# Designing a nanobody against a Bacteroides dehydratase

The binder covered a patch of Bacteroides 3-hydroxylacyl-ACP dehydratase where exposed β-strands, with a mix of hydrophobic and polar side chains, met loops and a helical segment. The structures and outcomes described here all came from computational prediction and assessment of the interface, not from measurement.

Target sequence: MLLDNFYTILSSELSDSTAWIIQIELNPGHPVYQGHFPGHPVVPGVCLLQLIKECVEDIRQQKLQVAQVSSCKFLSAINPIVTPYISVALTFKETGEGILQLQAEGTVKEGIVKENIVKENSVKEYTIEENSVEENTVKNECFIKLKAALTPTV

Starting nanobody (VHH) sequence: QVQLVESGGGLVQAGASLRLSCAASGSTFKYGIILMGWYRQAPGKQRELVAAIRSGSGYTNYADSVKGRFTISRDRAKNMVYLQMNSLKPEDTAVYYCNFVYFVGTRIGNSWGQGTQVTVSS

Backbone model:
């Protein structure tokens, strides 16, 4: 699948017994960004939906499909070079024979790292910003809100 | 708290190789590691970055003085970071520290090891 190298799940935890919090690093070198968009990479909205579904599949250890999207709000664009770290909050419950009602919110984590990206055939450079780590200067901005129904894939 | 343990340091002759290892252990293993790195401090000098690696993507950053000679790598399943040091020079003599940056819920944690001595004789 195109998304196999799109992101990495760094952690997955159940918070307050009702919501899963997934910490994710996006891969700024993914081939999709060569066309979306040259010189200004933006995470495609369809890739965000697929990413959220895959996070639920990982938690459930079950293949799923999106049966219905009741709402999807894209609140801001993500440049994975500038802000590669995102968090996804997932709340879901089973309301029938394997049907999952999902609410998801994605937040971008800014201020963790400054990074210099070189072209694909070279080593990328990456620097930790000491003050942002110590001061907890990470900004949390919601970039997507999703409500959807997921069903098992046969 | 994350506990970091370095190993692999020692005394070697110029031109030799060493491999440093660092592991994160304890209850904080459930935290998502963001970045792993190696820093060094020679006597009378400030601590400097040697190499860093993103846990997820594996993208790396190296100090100019070590490019082509040192290689950083990690094992995400074991929460380990490594530094392969080839063609060692007396100028590489220092205490080497590993560093992990990681999520603690919505906050960022930062942990350092106690350091391992690397001495390169001429």
């Amino acid at each position: 699948m195109l998304l196999d190298n799109f992101y990495t799940i760094l952690s997955s935890e159940l918070s307050d017994s009702t919501a899963w919090i997934i910490q994710i690093e996006l891969n700024p070198g993914h081939p999709v960004y060569q066309g979306h968009f040259p010189g200004h990479p933006v995470v495609p909205g369809v890739c965000l939906l697929q990413l959220i579904k895959e996070c639920v599949e990982d938690i459930r250890q079950q293949k799923l499909q999106v049966a219905q999207v009741s709402s999807c709000k894209f609140l801001s664009a993500i440049n994975p070079i500038v802000t590669p770290y995102i968090s996804v909050a997932l709340t879901f419950k089973e309301t029938g024979e394997g049907i999952l009602q999902l609410q998801a919110e994605g937040t971008v984590k800014e201020g963790i790292v400054k990074e210099n990206i070189v072209k694909e055939n070279s080593v990328k450079e990456y620097t930790i910003e000491e003050n942002s780590v110590e001061e907890n200067t990470v900004k949390n901005e919601c970039f997507i809100k999703l409500k959807a129904a997921l069903t098992p894939t046969v | 708290q994350v506990q970091l343990v370095e190993s692999g340091g020692g005394l070697v002759q110029a031109g030799a190789s060493l491999r440093l290892s660092c592991a994160a252990s304890g209850s904080t293993f459930k935290y998502g590691i963001i970045l792993m790195g190696w820093y060094r401090q020679a006597p009378g000098k400030q601590r400097e970055l040697v190499a860093a690696i993103r846990s997820g993507s594996g993208y790396t950053n190296y100090a100019d003085s070590v490019k082509g000679r040192f290689t950083i790598s990690r094992d995400r399943a074991k929460n380990m970071v490594y530094l392969q040091m080839n063609s060692l020079k007396p100028e590489d003599t220092a205490v080497y520290y590993c560093n992990f940056v990681y999520f603690v819920g919505t906050r960022i944690g930062n942990s350092w090891g106690q350091g391992t001595q690397v001495t390169v004789s001429s």

Numbering ran sequentially along each chain, without an antibody scheme. At the start, the binder's CDR1 set I34 against target Y85 and I112, CDR2 gathered around target E25, and F103 in CDR3 lay among target L10, Q23, K109 and I112. Each trial mutated the working design, meaning the best sequence up to that point.

## Trial 1: T60I, G105F

Relative to the starting design, T60I and G105F made the predicted interaction neither stronger nor weaker. CDR2 position 60 had no lasting contact either way. In CDR3, F105 kept glycine's backbone hydrogen bond to target Q23 and also reached E13. Binder L49 met target V118, while binder Y59 lost its contacts. Neither mutation was kept.

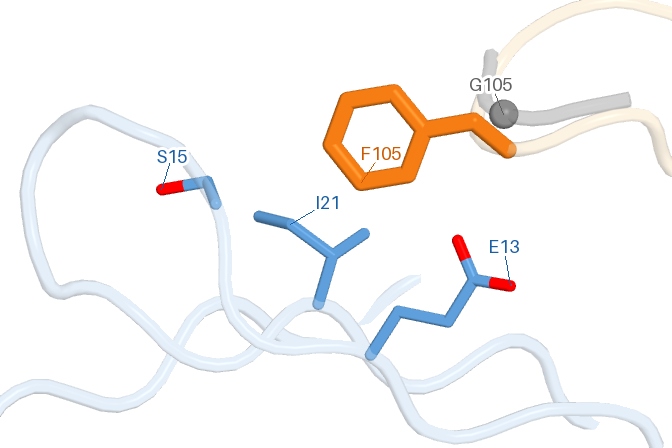
G105F near target E13, S15 and I21, with the old residue gray, the new one orange and the target's residues blue. Only one of the repeated predictions is pictured each time, with dashes for its possible hydrogen bonds; some don't hold up in repeat predictions, and the text doesn't count them.

## Trial 2: Y59N, G105N

With Y59N and G105N included, the binder was predicted to fall far short of the working design. In CDR2, Y59 had rested on target P28 and hydrogen-bonded to the G29 backbone, a reach asparagine probably lacked. The variant could not be placed reliably, so the cause stayed uncertain.

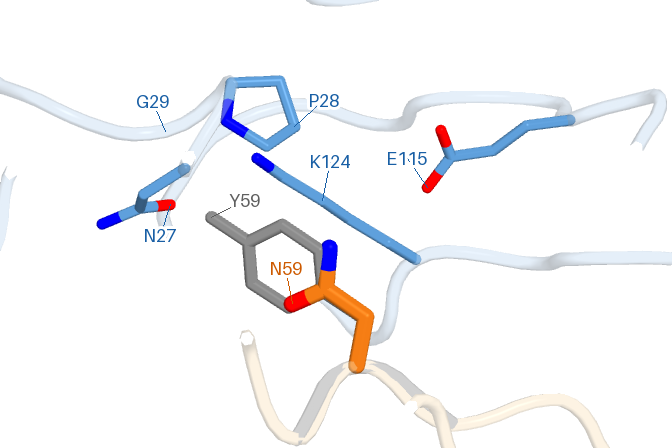
Y59N overlaid on the earlier pose, near target N27, P28 and G29.

## Trial 3: G32W, L35K, Y59D

G32W, L35K and Y59D were expected to lower affinity sharply. In CDR1, G32 had skimmed target L10 and S11, and binder L35 had leaned on target Y126. No dependable complex emerged. Tryptophan may have crowded the strand, while the other mutations put charges where binder L35 and Y59 had offered nonpolar surface.

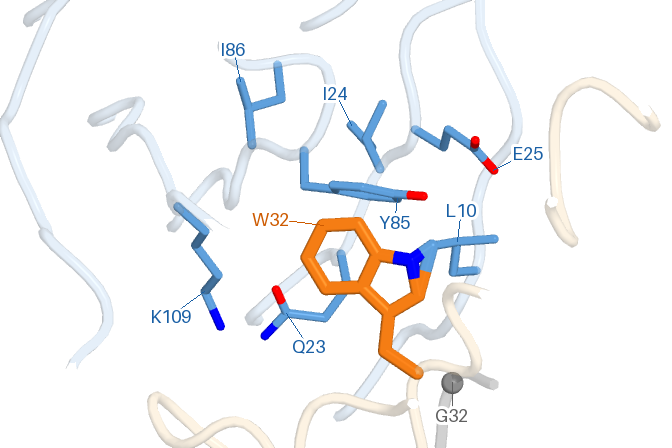
G32W beside target L10, Q23, E25 and Y85.

## Trial 4: G32R, G105L

Compared with the working design, G32R and G105L made the modelled interaction much weaker. Both glycines had sat close to the target's strands, and the new binding mode was unresolved. Since position 105 had accepted phenylalanine, the long, charged arginine seemed the likelier problem, though it was not tested alone.

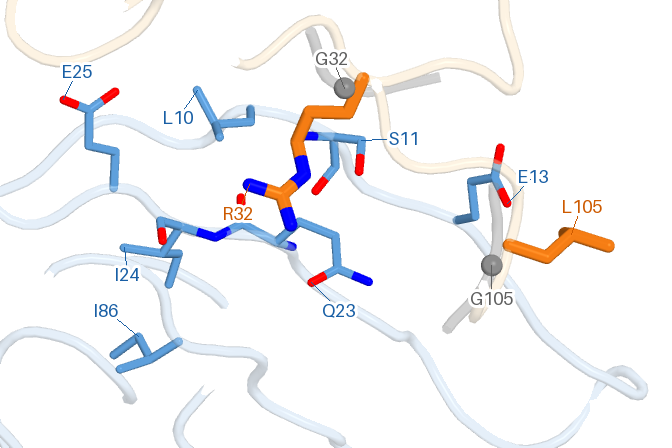
G32R and G105L overlaid on the earlier pose, near target L10, E13 and Q23.

## Trial 5: L35M, R54K, S57R

Carrying L35M, R54K and S57R, the binder was predicted to trail the working design by far. Binder R54 had formed a salt bridge with target E115, and binder S57 had hydrogen-bonded to target E25 through both backbone and side chain. Arginine might complement that glutamate in charge yet spoil serine's close fit, but the pose was too uncertain to tell.

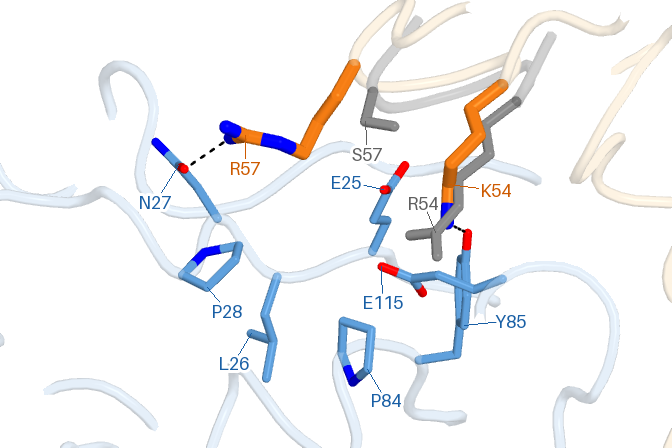
R54K and S57R near target E25, N27, P84 and E115.

## Trial 6: Y59H, F103H

Y59H and F103H were expected to reduce affinity greatly. The variant found no clear position on the target. Histidine is smaller and more polar than either original residue, so it plausibly covered target P28 and the patch around L10 and I112 less well. The starting sequence remained the working design.

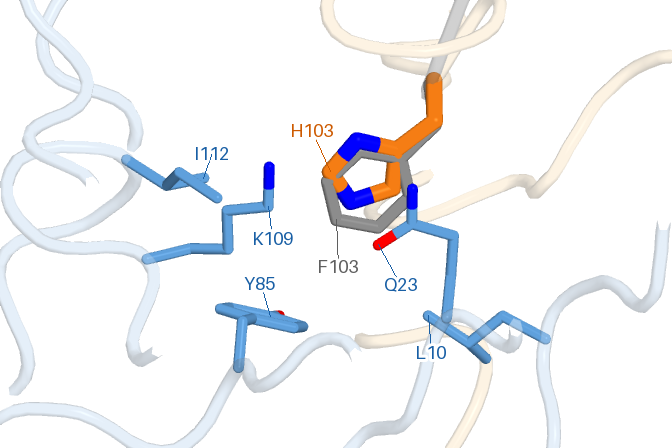
F103H overlaid on the earlier pose, among target L10, Q23, K109 and I112.

## Trial 7: G37I, S55Y, F103Y

Relative to the working design, G37I, S55Y and F103Y made the predicted interaction stronger. I37 gave CDR1 a new contact with target Y126. Binder Y103 stayed against target L10 and Q23 and added a hydrogen bond to Q23, while binder Y55, like serine, only grazed the surface.

The pose shifted, bringing binder R54 against target P84 and binder S57 against target N27. All three mutations were carried forward, their separate shares unknown.

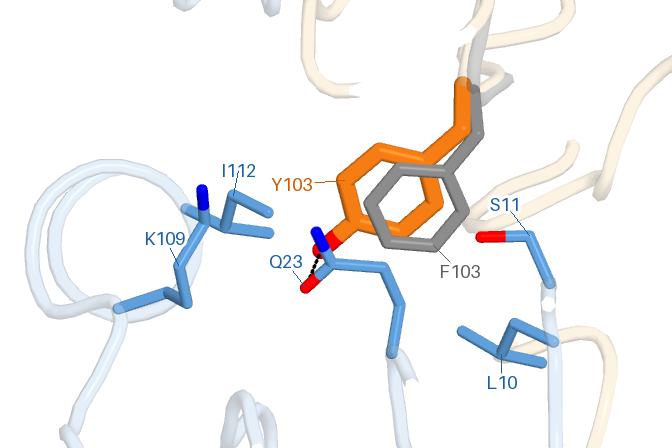
F103Y among target L10, Q23, K109 and I112.

## Trial 8: I33H, Y55F, Y103F

With I33H, Y55F and Y103F, the binder was predicted to underperform the working design badly. Restoring F103 removed the hydroxyl available to target Q23, and H33 put a polar ring where CDR1 had brushed target L10. No reliable pose resulted. F103 had served in the starting design, so the reversion alone seemed an incomplete explanation.

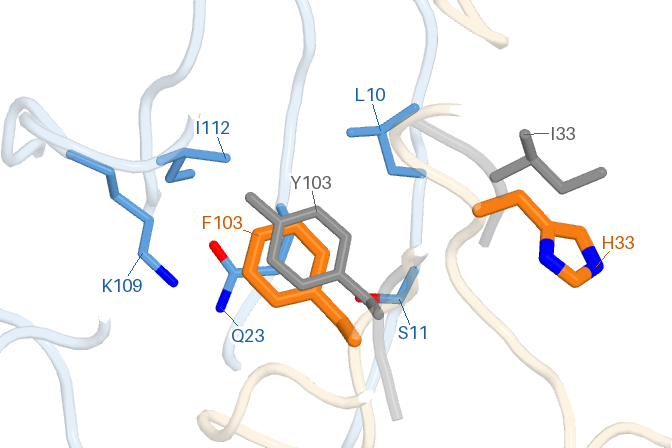
Y103F and I33H near target L10, S11 and Q23.

## Trial 9: I37T, G58S, Y103H

I37T, G58S and Y103H were expected to cut affinity steeply. The complex was poorly defined. Smaller side chains may have weakened the contact of binder position 37 with target Y126 and of position 103 with target L10, while losing G58 may have strained CDR2 beside target E25.

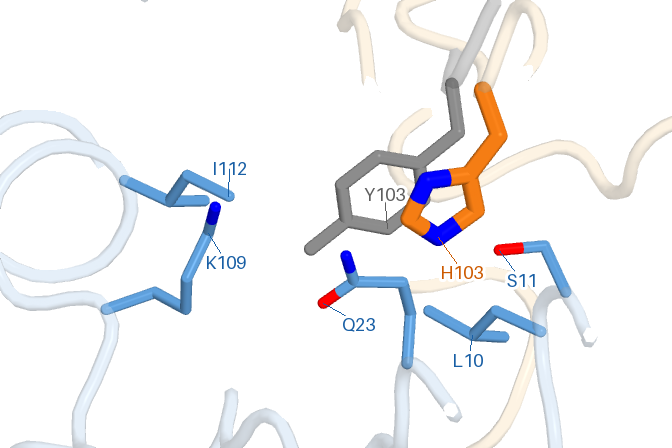
Y103H overlaid on the earlier pose, near target L10, Q23 and K109.

## Trial 10: I34V, I108T

Against the working design, I34V and I108T made the computed interaction stronger. In a shifted pose, binder V34 retained target Y85 and I112, added L10 and formed a backbone hydrogen bond to Y85. In CDR3, T108 kept target I112 but released I128.

New hydrogen bonds joined binder R54 to the target P80 backbone and the binder T106 backbone to target K109. The shorter side chains perhaps let the loops settle closer, and both were kept.

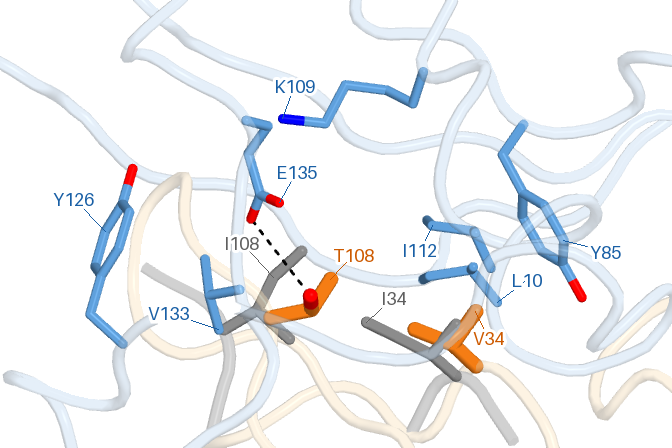
I34V and I108T near target L10, Y85, K109 and I112.

## Trial 11: L35P, Y103T, R107K

With L35P, Y103T and R107K in place, the binder was predicted to lag far behind the working design. Binder L35 had by now lain against target N116 and I117, whereas R107 in CDR3 was peripheral. Proline may have distorted CDR1, and threonine probably could not fill tyrosine's space, though no trustworthy structure confirmed either idea.

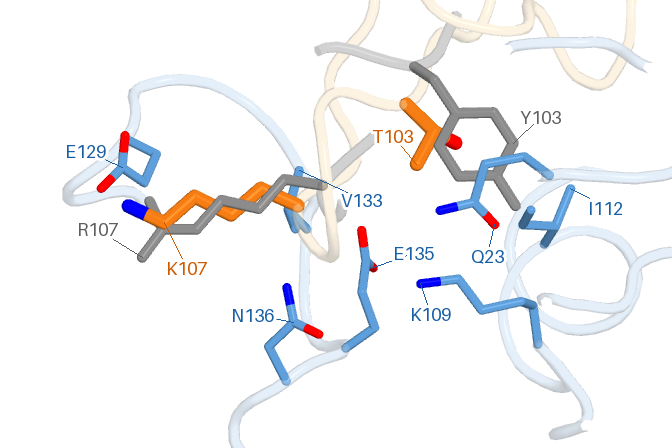
Y103T and R107K overlaid on the earlier pose, near target Q23, K109 and N136.

## Trial 12: V34P, R107N, T108E

V34P, R107N and T108E were expected to lower affinity by a wide margin. Binder P34, lacking an amide hydrogen, lost the backbone bond to target Y85 and held only L10. Binder Y103 also lost its bond to target Q23. In CDR3, N107 stayed marginal, and E108 gained hydrogen bonds to target E134 and N136, apparently too little compensation.

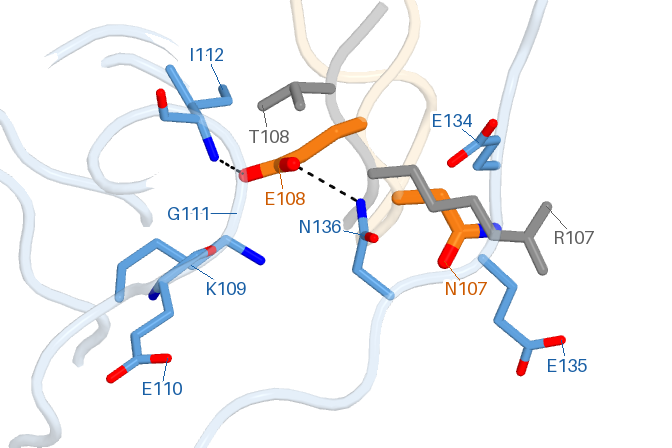
T108E and R107N near target I112, E134, E135 and N136.

## Trial 13: V34L, L35I

Relative to the working design, V34L and L35I made the predicted interaction weaker. Binder L34 held target Y85 and I112 but lost L10, and binder I35 gave up target N116 and I117. As the pose moved, binder N61 and T108 also lost their helix contacts. Side-chain shape seemed to matter here beyond hydrophobicity.

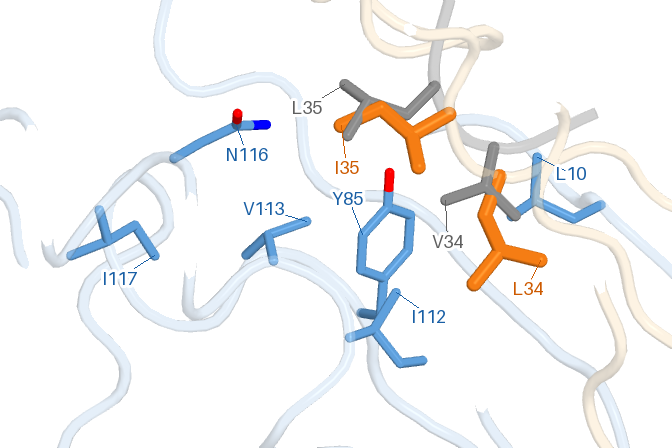
V34L and L35I near target L10, Y85, N116 and I117.

## Trial 14: G32I, Y103Q, N110L

A binder with G32I, Y103Q and N110L was predicted to bind far more weakly than the working design. Its placement was unresolved. N110 in CDR3 had made no consistent contact, so suspicion fell on added bulk near target L10 and the missing ring against target Q23 and K109.

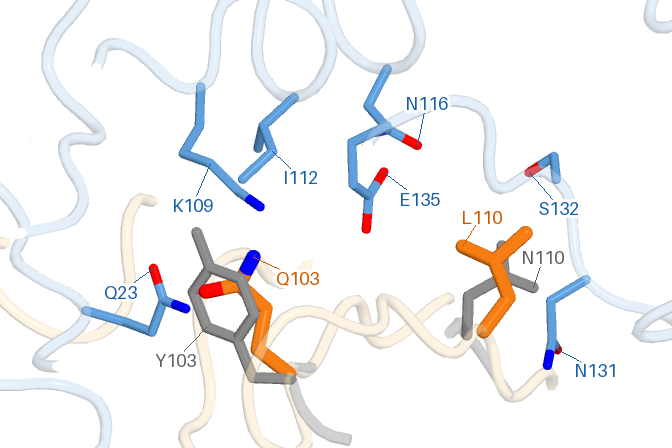
Y103Q and N110L overlaid on the earlier pose, near target Q23, K109 and N116.

## Trial 15: G56D, Y103P, T108S

G56D, Y103P and T108S were expected to weaken affinity severely. Without a credible pose, the reasons were conjecture. The binder G56 backbone had bonded to target E25, which aspartate could repel. In CDR3, proline removed the aromatic ring, and serine offered target I112 less surface than threonine had.

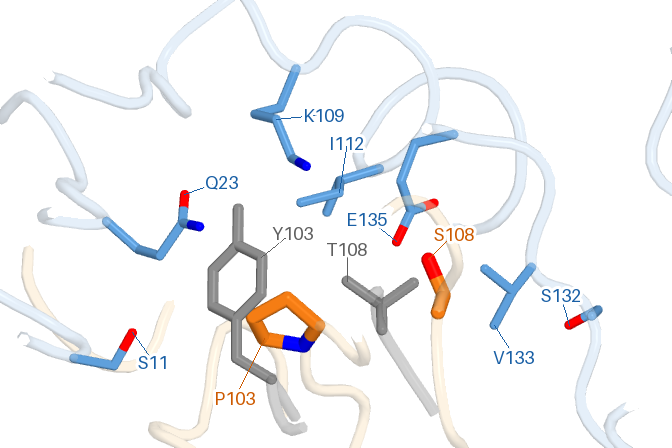
T108S and Y103P overlaid on the earlier pose, near target Q23, K109 and I112.

## Trial 16: N61R, Y103L, R107K

Compared with the working design, N61R, Y103L and R107K made the modelled interaction far weaker. In CDR2, R61 largely let go of target I117. Binder L103 reached target I112 but lost L10 and the Q23 hydrogen bond.

The shifted pose gained contacts, including binder K107 with target N136. These apparently did not offset the losses, which extended to the hydrogen bonds with target P80 and K109.

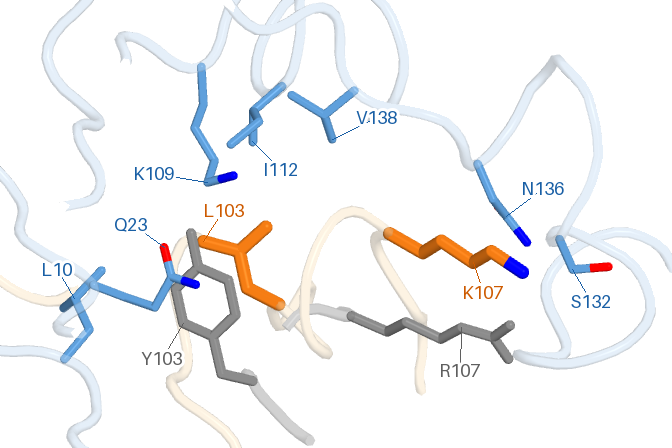
Y103L and R107K near target L10, Q23, I112 and N136.

## Trial 17: I33L, I37L, G109E

With I33L, I37L and G109E included, the binder was predicted to outbind the working design. Binder L33 and L37 only skimmed target L10 and N116, as their predecessors had, and position 109 in CDR3 still lacked a stable contact. The benefit may have been indirect, since binder Y39 and N110 gained hydrogen bonds to target N116. All three mutations were kept.

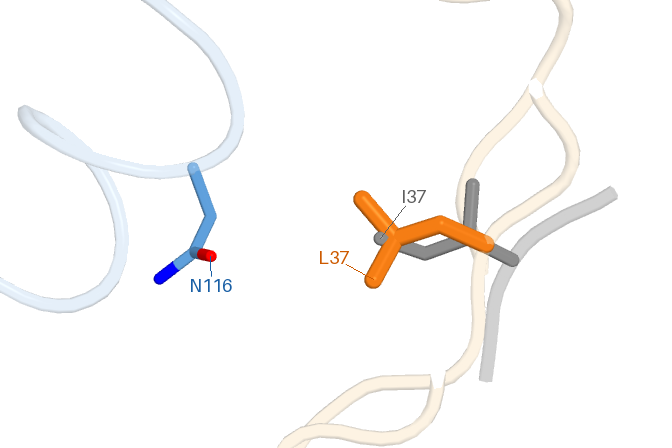
I37L beside target N116.

## What the target wanted from a binder

Trial 17 gave the best design, with predicted binding far better than at the start. It carried I33L, I34V, G37L, S55Y, F103Y, I108T and G109E.

Final sequence: QVQLVESGGGLVQAGASLRLSCAASGSTFKYGLVLMLWYRQAPGKQRELVAAIRYGSGYTNYADSVKGRFTISRDRAKNMVYLQMNSLKPEDTAVYYCNFVYYVGTRTENSWGQGTQVTVSS

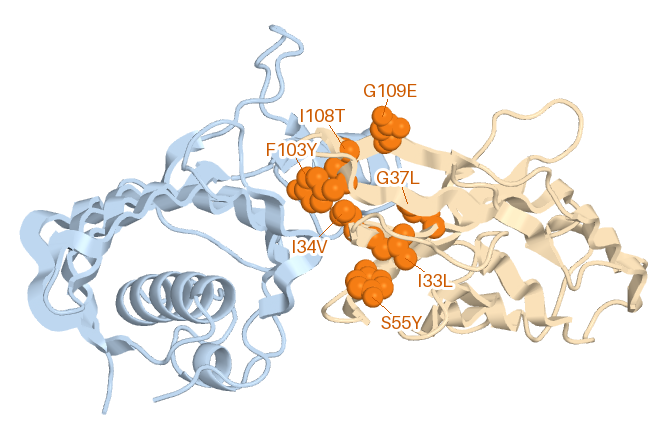
The final complex, with the target pale blue, the binder pale orange and side chains that differ from the start as orange spheres.

The predictions favored compact hydrophobic contacts supported by hydrogen bonds. At binder position 34, that meant valine fitting target L10, Y85 and I112, with a backbone able to bond to Y85. At 103, it meant tyrosine, able both to cover target L10 and to bond to Q23.

In CDR2, the favored designs kept small G56 and S57 at target E25, with binder R54 and Y59 reaching the neighboring loops. Along the helical segment, binder L35, L49, A52 and N61 surrounded target I117, binder T108 met target I112, and binder Y39 and N110 bonded to target N116.

The predictions disfavored variants with bulk at binder position 32, proline at 34 or 35, charge at 56 or 57, a replacement for Y59, or histidine or a nonaromatic residue at 103. Because mutations always came in groups, each of these preferences remained an inference.